# Sequential side-chain swaps in a nanobody against NGG1p interacting factor NIF3

The target was NGG1p interacting factor NIF3 from Gammaproteobacteria; the sequence used may be a single domain of it.

Target sequence: MRLAPVYRVTVFVPPAHVDALLASIAAVDDLAMGGYSEAMWISPGVTEQFRPGIDAHPTLGTRGELSRADSVRIEFALPRDPARLERLLRDGIHAHHPWEVPAVFVDESMFPLPDAAP

Starting nanobody, numbered sequentially along the chain: EVQLVESGGGLVQPGGSLRLSCTTSTSTFIFDIMGWYRQAPGKQRELVASISENGIAVYADSMKGRFTISRDNARNTVFLEMNNLTTEDTAVYYCNAINKASPFNSDHYWGQGTQVTVSS

Predicted structure:
């Protein structure tokens, strides 16, 4: 057993835009690892909370009031290649995410893989 | 006020082709994301294709290879070329545009829709 170094990426997106975002990520990088590709974990049932500022133009919620809305969490991993990560963040996520500043988190992590055959 | 106007829908035989277009009559800016969604009777609205300002196009799996999305940023126009149509493609097709108005919000615009009917 070996630990492969990966980036673990988490993004939150409104439910109406999940399909476009998944398609955008896959169009940029096949996320190939361990004989599989396009592996992503999609968790519905997330509630996000926010308070639009006085200068906001909200499509959800009311200025100055705490709002809650449905969201979906999407997770995936890729080998620690900064150039692949930058392309995914720019072209895979930001390009097709409805927000200028998407809720995205990147963690450096390890993914267990079987030892290579002799 | 921003309005999106679809055109190009209609009745077509199976195996046929249609080209949809969507233009804005009032916008003074380039939309960040433009796309096409569809809704068949009794079903939820679903993605057909979407294209970013810098031209990154994405498609729902069932449309890959049959449909092509493109945009003309100078005219704020998005197109959908639909080939090899089947009766499963019968739906109202809606143009969608998104402008990212603030860091954590966006303005969404929808057309009134154009009917596509695939029938022998």
């Amino acid at each position: 057993m070996r630990l492969a170094p990966v980036y673990r990426v988490t993004v939150f997106v409104p439910p109406a835009h999940v399909d476009a975002l998944l398609a955008s990520i896959a169009a940029v990088d096949d996320l190939a690892m361990g004989g599989y590709s396009e592996a992503m974990w999609i968790s519905p049932g997330v509630t996000e909370q926010f308070r639009p500022g006085i200068d906001a133009h909200p499509t959800l919620g009311t200025r100055g009031e705490l709002s809650r809305a449905d969201s979906v969490r999407i997770e995936f991993a890729l080998p620690r290649d900064p150039a692949r990560l930058e392309r995914l963040l720019r072209d895979g996520i930001h390009a097709h995410h409805p927000w200028e500043v998407p809720a995205v988190f990147v963690d450096e992590s390890m993914f267990p893989l079987p030892d290579a055959a002799p | 006020e921003v309005q999106l106007v679809e055109s190009g829908g209609g009745l077509v035989q199976p195996g046929g082709s249609l080209r949809l277009s969507c233009t804005t009559s009032t916008s003074t800016f380039i939309f960040d994301i433009m796309g096409w969604y569809r809704q068949a009777p009794g079903k939820q609205r679903e993605l057909v294709a979407s294209i970013s300002e810098n031209g990154i196009a994405v498609y729902a799996d069932s449309m890959k290879g049959r449909f092509t999305i493109s945009r003309d940023n100078a005219r704020n126009t998005v197109f959908l070329e639909m080939n090899n149509l089947t009766t499963e493609d019968t739906a109202v097709y809606y143009c969608n545009a998104i402008n990212k108005a603030s860091p954590f919000n966006s303005d969404h615009y929808w057309g009134q829709g154009t009917q596509v009917t695939v029938s022998s």

All structures and binding effects described here were computed, not measured, and however plausible they look, they remain predictions.

1. The first mutant carried p.Pro103Arg, in CDR3 of the binder. Predicted binding was stronger, and the swap was carried forward into the template. Pro103 had packed against target Val101, and Arg103 did the same. The new contacts appeared at neighboring binder residues: Phe104 now also packed on target Glu48, and the backbone of Ser106 hydrogen-bonded to target Thr59. The longer arginine may simply have suited this edge of the interface better, since its own listed contact did not change.

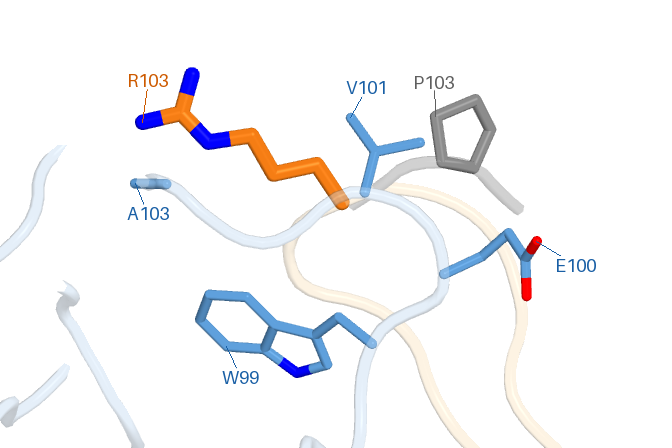
The p.Pro103Arg swap, with the old side chain in gray, the new one in orange and target residues, including Glu100 and Val101, in blue. Here and below, any dashes link polar atoms that lie close in one sampled model; the text follows the consensus of the predictions, so the two can differ.

2. Next came p.Asn105Tyr + p.Asp107Gly, both in CDR3. Predicted binding was weaker, and the template was kept. Asn105 had used its side chain to hydrogen-bond to target Thr59 and to the backbone of target His57 and Thr59, while also packing on target Pro58. Tyr105 only packed, on target Thr59 and Leu60. Asp107 had merely grazed Thr59, and Gly107 made no steady contact. Nearby, Arg103 lost target Val101 and Phe104 lost target Glu48. Loss of the polar contacts at 105 probably mattered, but the two swaps were not separated.

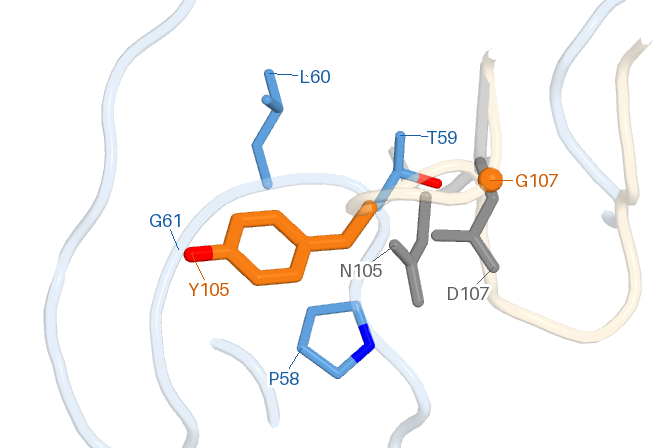
The p.Asn105Tyr + p.Asp107Gly swaps, with the old binder laid onto the new pose, near target Pro58, Thr59 and Leu60.

3. The mutant p.Ser102Tyr + p.Arg103Ala + p.Phe104Val changed three consecutive CDR3 residues. Its predicted binding was weaker than the template's, so none of the three was kept. Phe104 had packed on target Glu48, Phe50 and Trp99; Val104 kept Phe50, gained target Ala69 and lost the other two. Tyr102 packed on target Val101, and Ala103 moved from Val101 to Phe50, with a backbone hydrogen bond to Trp99. A small aliphatic side chain probably covers this surface less well than an aromatic ring, although the trial could not assign the loss to one position.

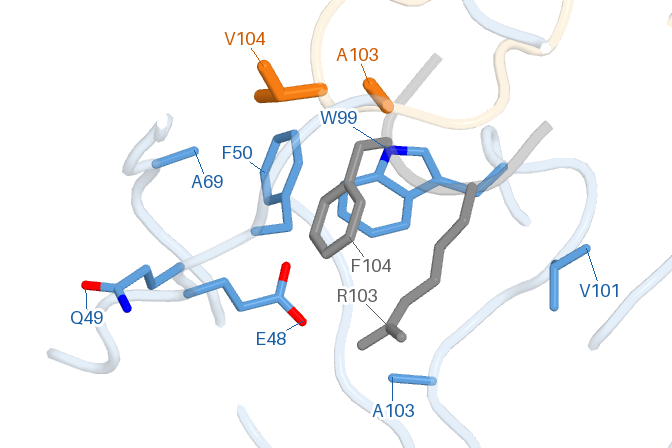
The p.Phe104Val and p.Arg103Ala swaps beside target Glu48, Phe50, Trp99 and Val101.

4. In p.Ile51Pro + p.Lys100Ile, one swap fell in CDR2 and the other in CDR3. Predicted binding was much weaker, and the template stood. Ile51 had made only slight contact with target His96. Lys100 had done far more, its side chain hydrogen-bonding to the backbone of target His94 and His97 and packing on Pro98, Trp99 and Glu100. The model could not place the mutant with confidence, so its new contacts cannot be read. Isoleucine cannot replace lysine's charge or side-chain hydrogen bonds, which may account for part of the loss; the share due to Pro51 is unknown.

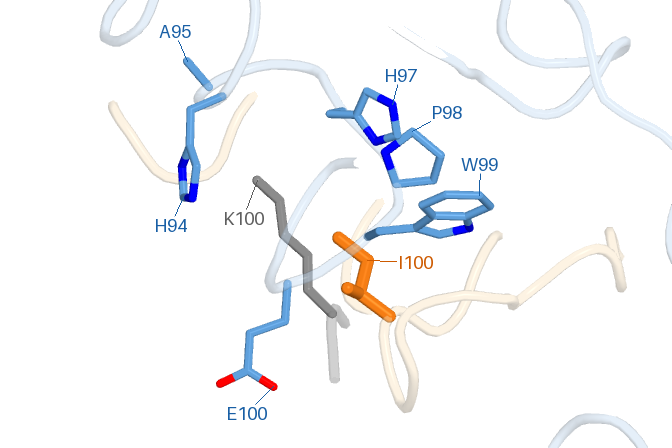
The p.Lys100Ile swap near target His94, His97, Pro98, Trp99 and Glu100.

5. The single swap p.Asn105Ser returned to the CDR3 position opposite target Thr59. Predicted binding was essentially unchanged, and Asn105 stayed in the template. Ser105 kept every type of contact the asparagine had made: side-chain hydrogen bonds to Thr59 and to the backbone of His57 and Thr59, and packing on Pro58 and Thr59. Binder Ser102 also gained a backbone-to-backbone hydrogen bond with target Glu100. Serine is small and polar like asparagine, which plausibly explains the near-equal result.

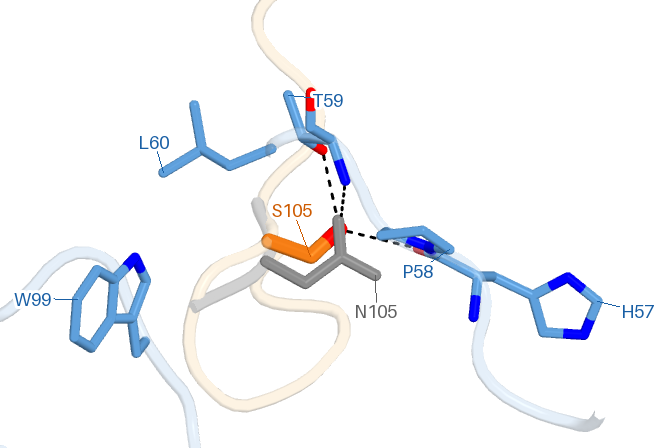
The p.Asn105Ser swap beside target His57, Pro58 and Thr59.

6. With p.Ala101Lys, a small CDR3 side chain became long and positively charged. The mutant had stronger predicted binding and became the template. Ala101 had only skimmed target Glu100, whereas Lys101 formed a backbone-to-backbone hydrogen bond with it. Binder Ser52 lost its packing on target His96, evidently a tolerable cost. Lysine's positive charge may also be favorable near the acidic Glu100, but no side-chain contact was listed to confirm this.

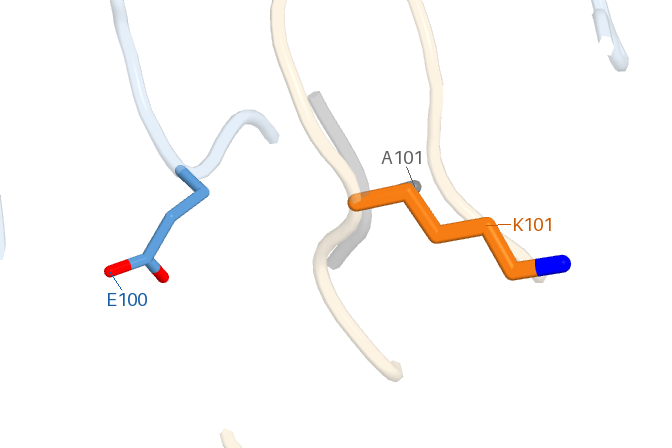
The p.Ala101Lys swap beside target Glu100.

7. The mutant p.Phe104Gly removed the whole aromatic side chain at position 104 in CDR3. Predicted binding became much weaker, and Phe104 was retained. In the template it packed on target Glu48, Phe50 and Trp99; Gly104 left only slight contact with Phe50, Leu60 and Trp99. Arg103 shifted from target Val101 to Trp99, which did not compensate. Because this was a single swap, the predicted loss can be traced to position 104, most likely to the missing hydrophobic bulk.

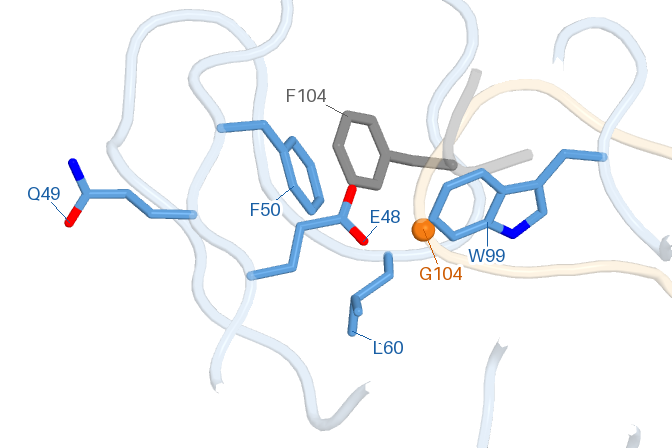
The p.Phe104Gly swap beside target Glu48, Phe50 and Trp99.

8. Two CDR2 swaps and one in CDR3 were combined in p.Ser50Arg + p.Val58Leu + p.Phe104Met. Predicted binding was weaker, and the template was unchanged. Arg50 packed on target Ala20 and hydrogen-bonded to His17 and to the backbone of His96, where Ser50 had bonded to His96 alone. Leu58 packed on Ala20 and His96 but gave up Ala23 and Ser24. Met104 kept Phe50 and Trp99 while losing Glu48, and framework Leu47 lost Ala20. Methionine is hydrophobic but not aromatic, a possible reason for the result, though the other two swaps may have contributed.

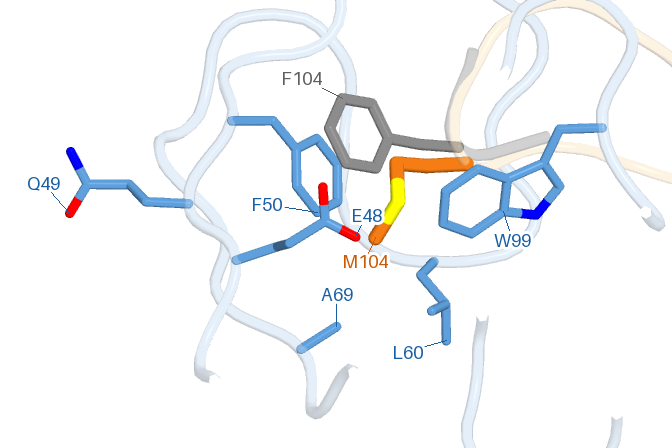
The p.Phe104Met swap beside target Glu48, Phe50 and Trp99.

9. The pair p.Phe104Pro + p.Asn105Ser altered adjacent CDR3 residues. It gave weaker predicted binding and was not adopted. Pro104 packed only on target Phe50 and made a backbone hydrogen bond to Trp99. Ser105 kept Thr59 but lost His57 and Pro58. Arg103 gained a salt bridge with target Glu48 and packing on Trp99, yet lost Val101, and Lys100 lost its bond to the backbone of His97. As p.Asn105Ser alone had been nearly neutral on an earlier template, loss of the aromatic ring is the likelier cause, though not a proven one.

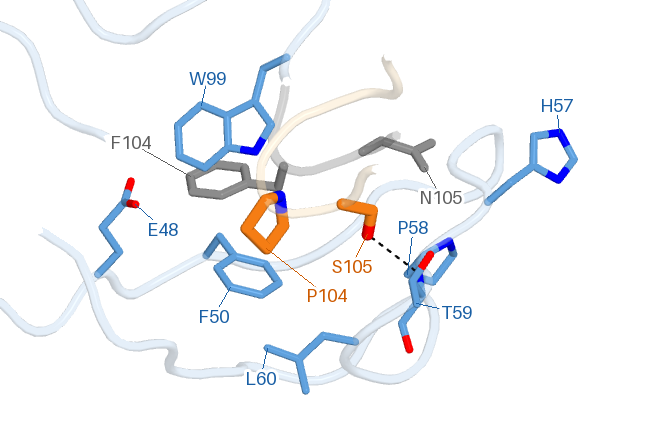
The p.Asn105Ser and p.Phe104Pro swaps beside target Glu48, Phe50, Trp99 and Thr59.

10. One CDR2 swap and two in CDR3 made up p.Ile56Gly + p.Ser102Gly + p.His108Asp. Predicted binding was stronger, and all three entered the template. Gly56 gave up the packing of Ile56 on target Asp91, Ala95 and His96 but kept the backbone hydrogen bond to His96. Gly102 held its backbone bond with Glu100 and added one with Val101. At 108, packing on target His17 was replaced by a hydrogen bond from Asp108. That polar pairing may have helped, but the gain belongs to the set and cannot be divided.

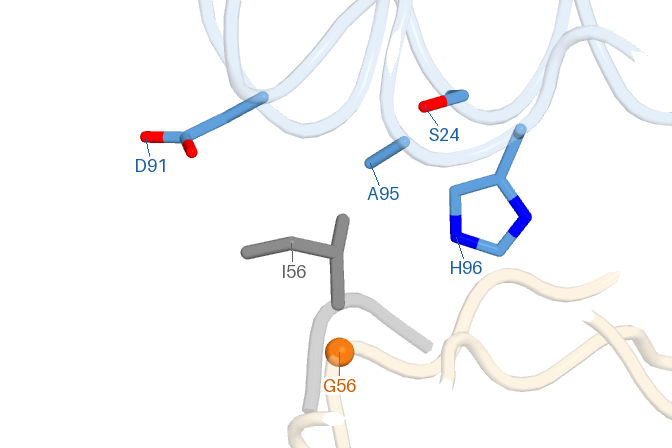
The p.Ile56Gly swap beside target Asp91, Ala95 and His96.

11. On this new template, p.Asn105Ser was modelled again. Predicted binding was once more about the same, and asparagine stayed. This time Ser105 only packed on target Thr59, without the hydrogen bonds to Thr59 and His57 or the packing on Pro58, and binder Ser52 lost its contact with His96. The contacts do not explain why so many losses cost so little.

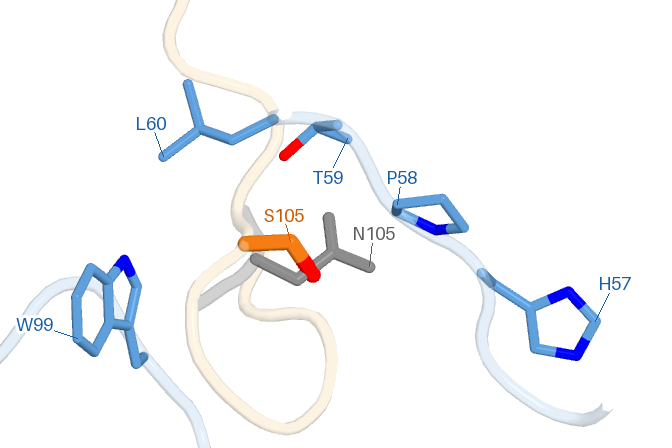
The p.Asn105Ser swap in the newer template, beside target His57, Pro58 and Thr59.

12. A different small polar residue was placed at the same position in p.Asn105Thr. Predicted binding was weaker, and the template was left alone. Thr105 kept a side-chain hydrogen bond to target Thr59 but lost those to the backbone of His57 and Thr59, along with packing on Pro58 and Thr59. Phe104 also lost Glu48. Since Ser105 had lost more at its own position without a predicted penalty, the contacts alone do not account for this result.

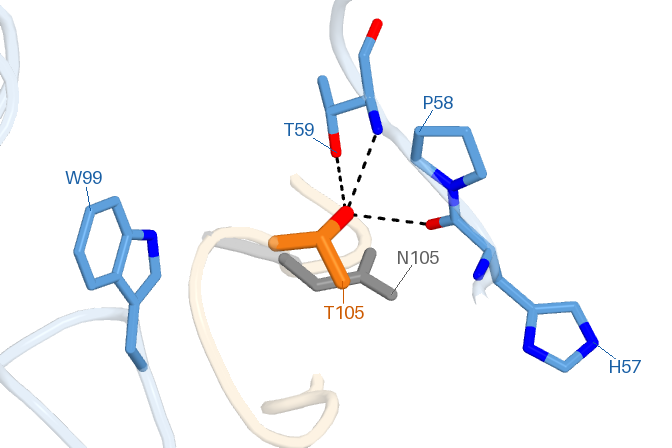
The p.Asn105Thr swap beside target His57, Pro58 and Thr59.

13. The mutant p.Ile33Gln put a polar side chain in CDR1. It had weaker predicted binding, and Ile33 was kept. Both residues packed on target His96, but with Gln33 in place, binder Ser52 lost His96 and Ser106 lost target Pro98. A polar amide is probably less at home than a hydrophobic side chain in this packed spot.

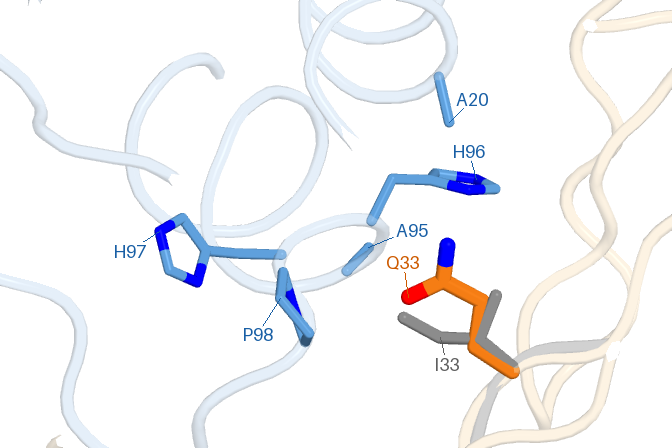
The p.Ile33Gln swap beside target Ala95 and His96.

14. Larger side chains entered CDR1 and CDR3 together in p.Ile33Trp + p.Gly102Lys + p.Asn105Met. Predicted binding was much weaker, and nothing was carried forward. The template's packing of Ile33 on His96, backbone bonds of Gly102 with Glu100 and Val101, and polar contacts of Asn105 could not be compared with new ones, because the mutant was not placed reliably. The added bulk may have been poorly accommodated, but which swap did the damage is unknown.

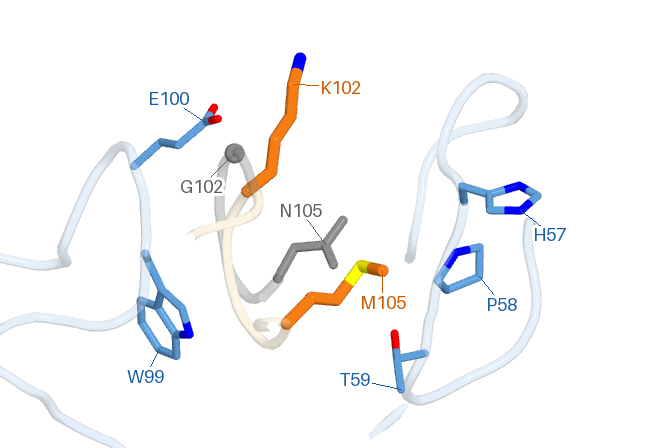
The p.Asn105Met and p.Gly102Lys swaps near target His57, Thr59, Trp99 and Glu100.

15. In p.Asn105Trp + p.Asp108Gln, both swaps lay in CDR3. Predicted binding was again much weaker, and the template held. Trp105 packed on target Ala56, His57 and Pro58 but lost every contact with Thr59, including the hydrogen bonds. Gln108 only grazed His17, to which Asp108 had hydrogen-bonded. The large, mostly hydrophobic tryptophan seems a poor substitute for a small polar residue here, though the change at 108 may share the blame.

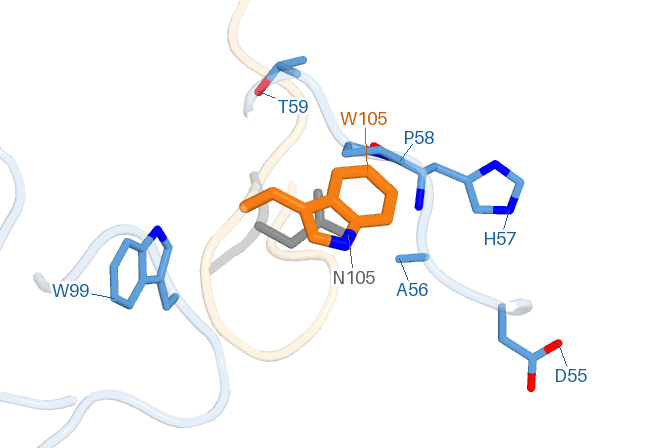
The p.Asn105Trp swap beside target Ala56, His57, Pro58 and Thr59.

16. The mutant p.Ile51Thr + p.Ser106Ala paired a CDR2 swap with one in CDR3. Predicted binding was stronger, and both swaps joined the template. Thr51, like Ile51, made only slight contact with target His96. Ala106 kept the backbone hydrogen bond to Thr59 and the packing on Pro98, so the serine hydroxyl was apparently not needed. Nearby, the side chain of Ser52 gained a hydrogen bond to the backbone of target Ala95. That bond may have contributed, but the two swaps were never tested apart.

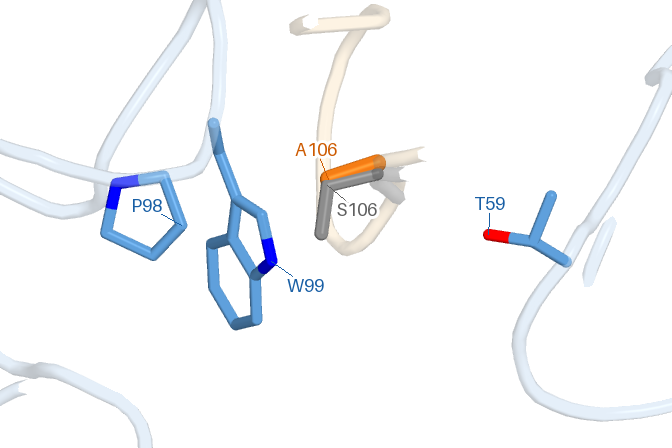
The p.Ser106Ala swap beside target Thr59, Pro98 and Trp99.

This last mutant was the best design overall, with much stronger predicted binding than the starting nanobody. It combined p.Ile51Thr, p.Ile56Gly, p.Ala101Lys, p.Ser102Gly, p.Pro103Arg, p.Ser106Ala and p.His108Asp.

Final nanobody sequence: EVQLVESGGGLVQPGGSLRLSCTTSTSTFIFDIMGWYRQAPGKQRELVASTSENGGAVYADSMKGRFTISRDNARNTVFLEMNNLTTEDTAVYYCNAINKKGRFNADDYWGQGTQVTVSS

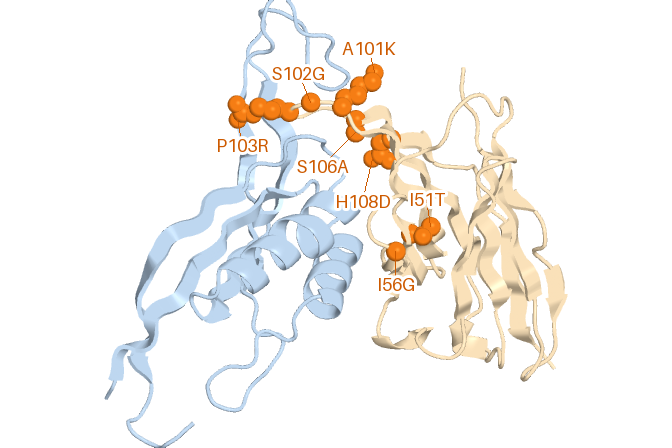
The whole final complex, with the target in pale blue, the binder in pale orange and the side chains that differ from the start as orange spheres.

**What this target wants from a binder**

The predictions favor a CDR3-centered interface. Position 104 calls for an aromatic side chain against target Glu48, Phe50 and Trp99: glycine alone was much weaker, and valine, methionine and proline appeared only in weaker combinations. Lys100 appears valuable for reaching the backbone of His94 and His97, although its only replacement was tested alongside Pro51.

Position 105, facing Thr59, favors asparagine or serine. Threonine was weaker, so being small and polar is not sufficient, and the mutants with tyrosine, methionine or tryptophan there all did worse, each with other swaps present. Positively charged residues were favored at 101 and 103, each as a single swap. Glycine at 102 and aspartate at 108, facing His17, came in a favorable set with Gly56, so their separate worth is unresolved; so is that of Thr51 and Ala106.

In CDR1, a hydrophobic Ile33 against His96 was preferred to glutamine. The predictions advise against trimming the aromatic at 104, placing bulk at 105 or making position 33 polar.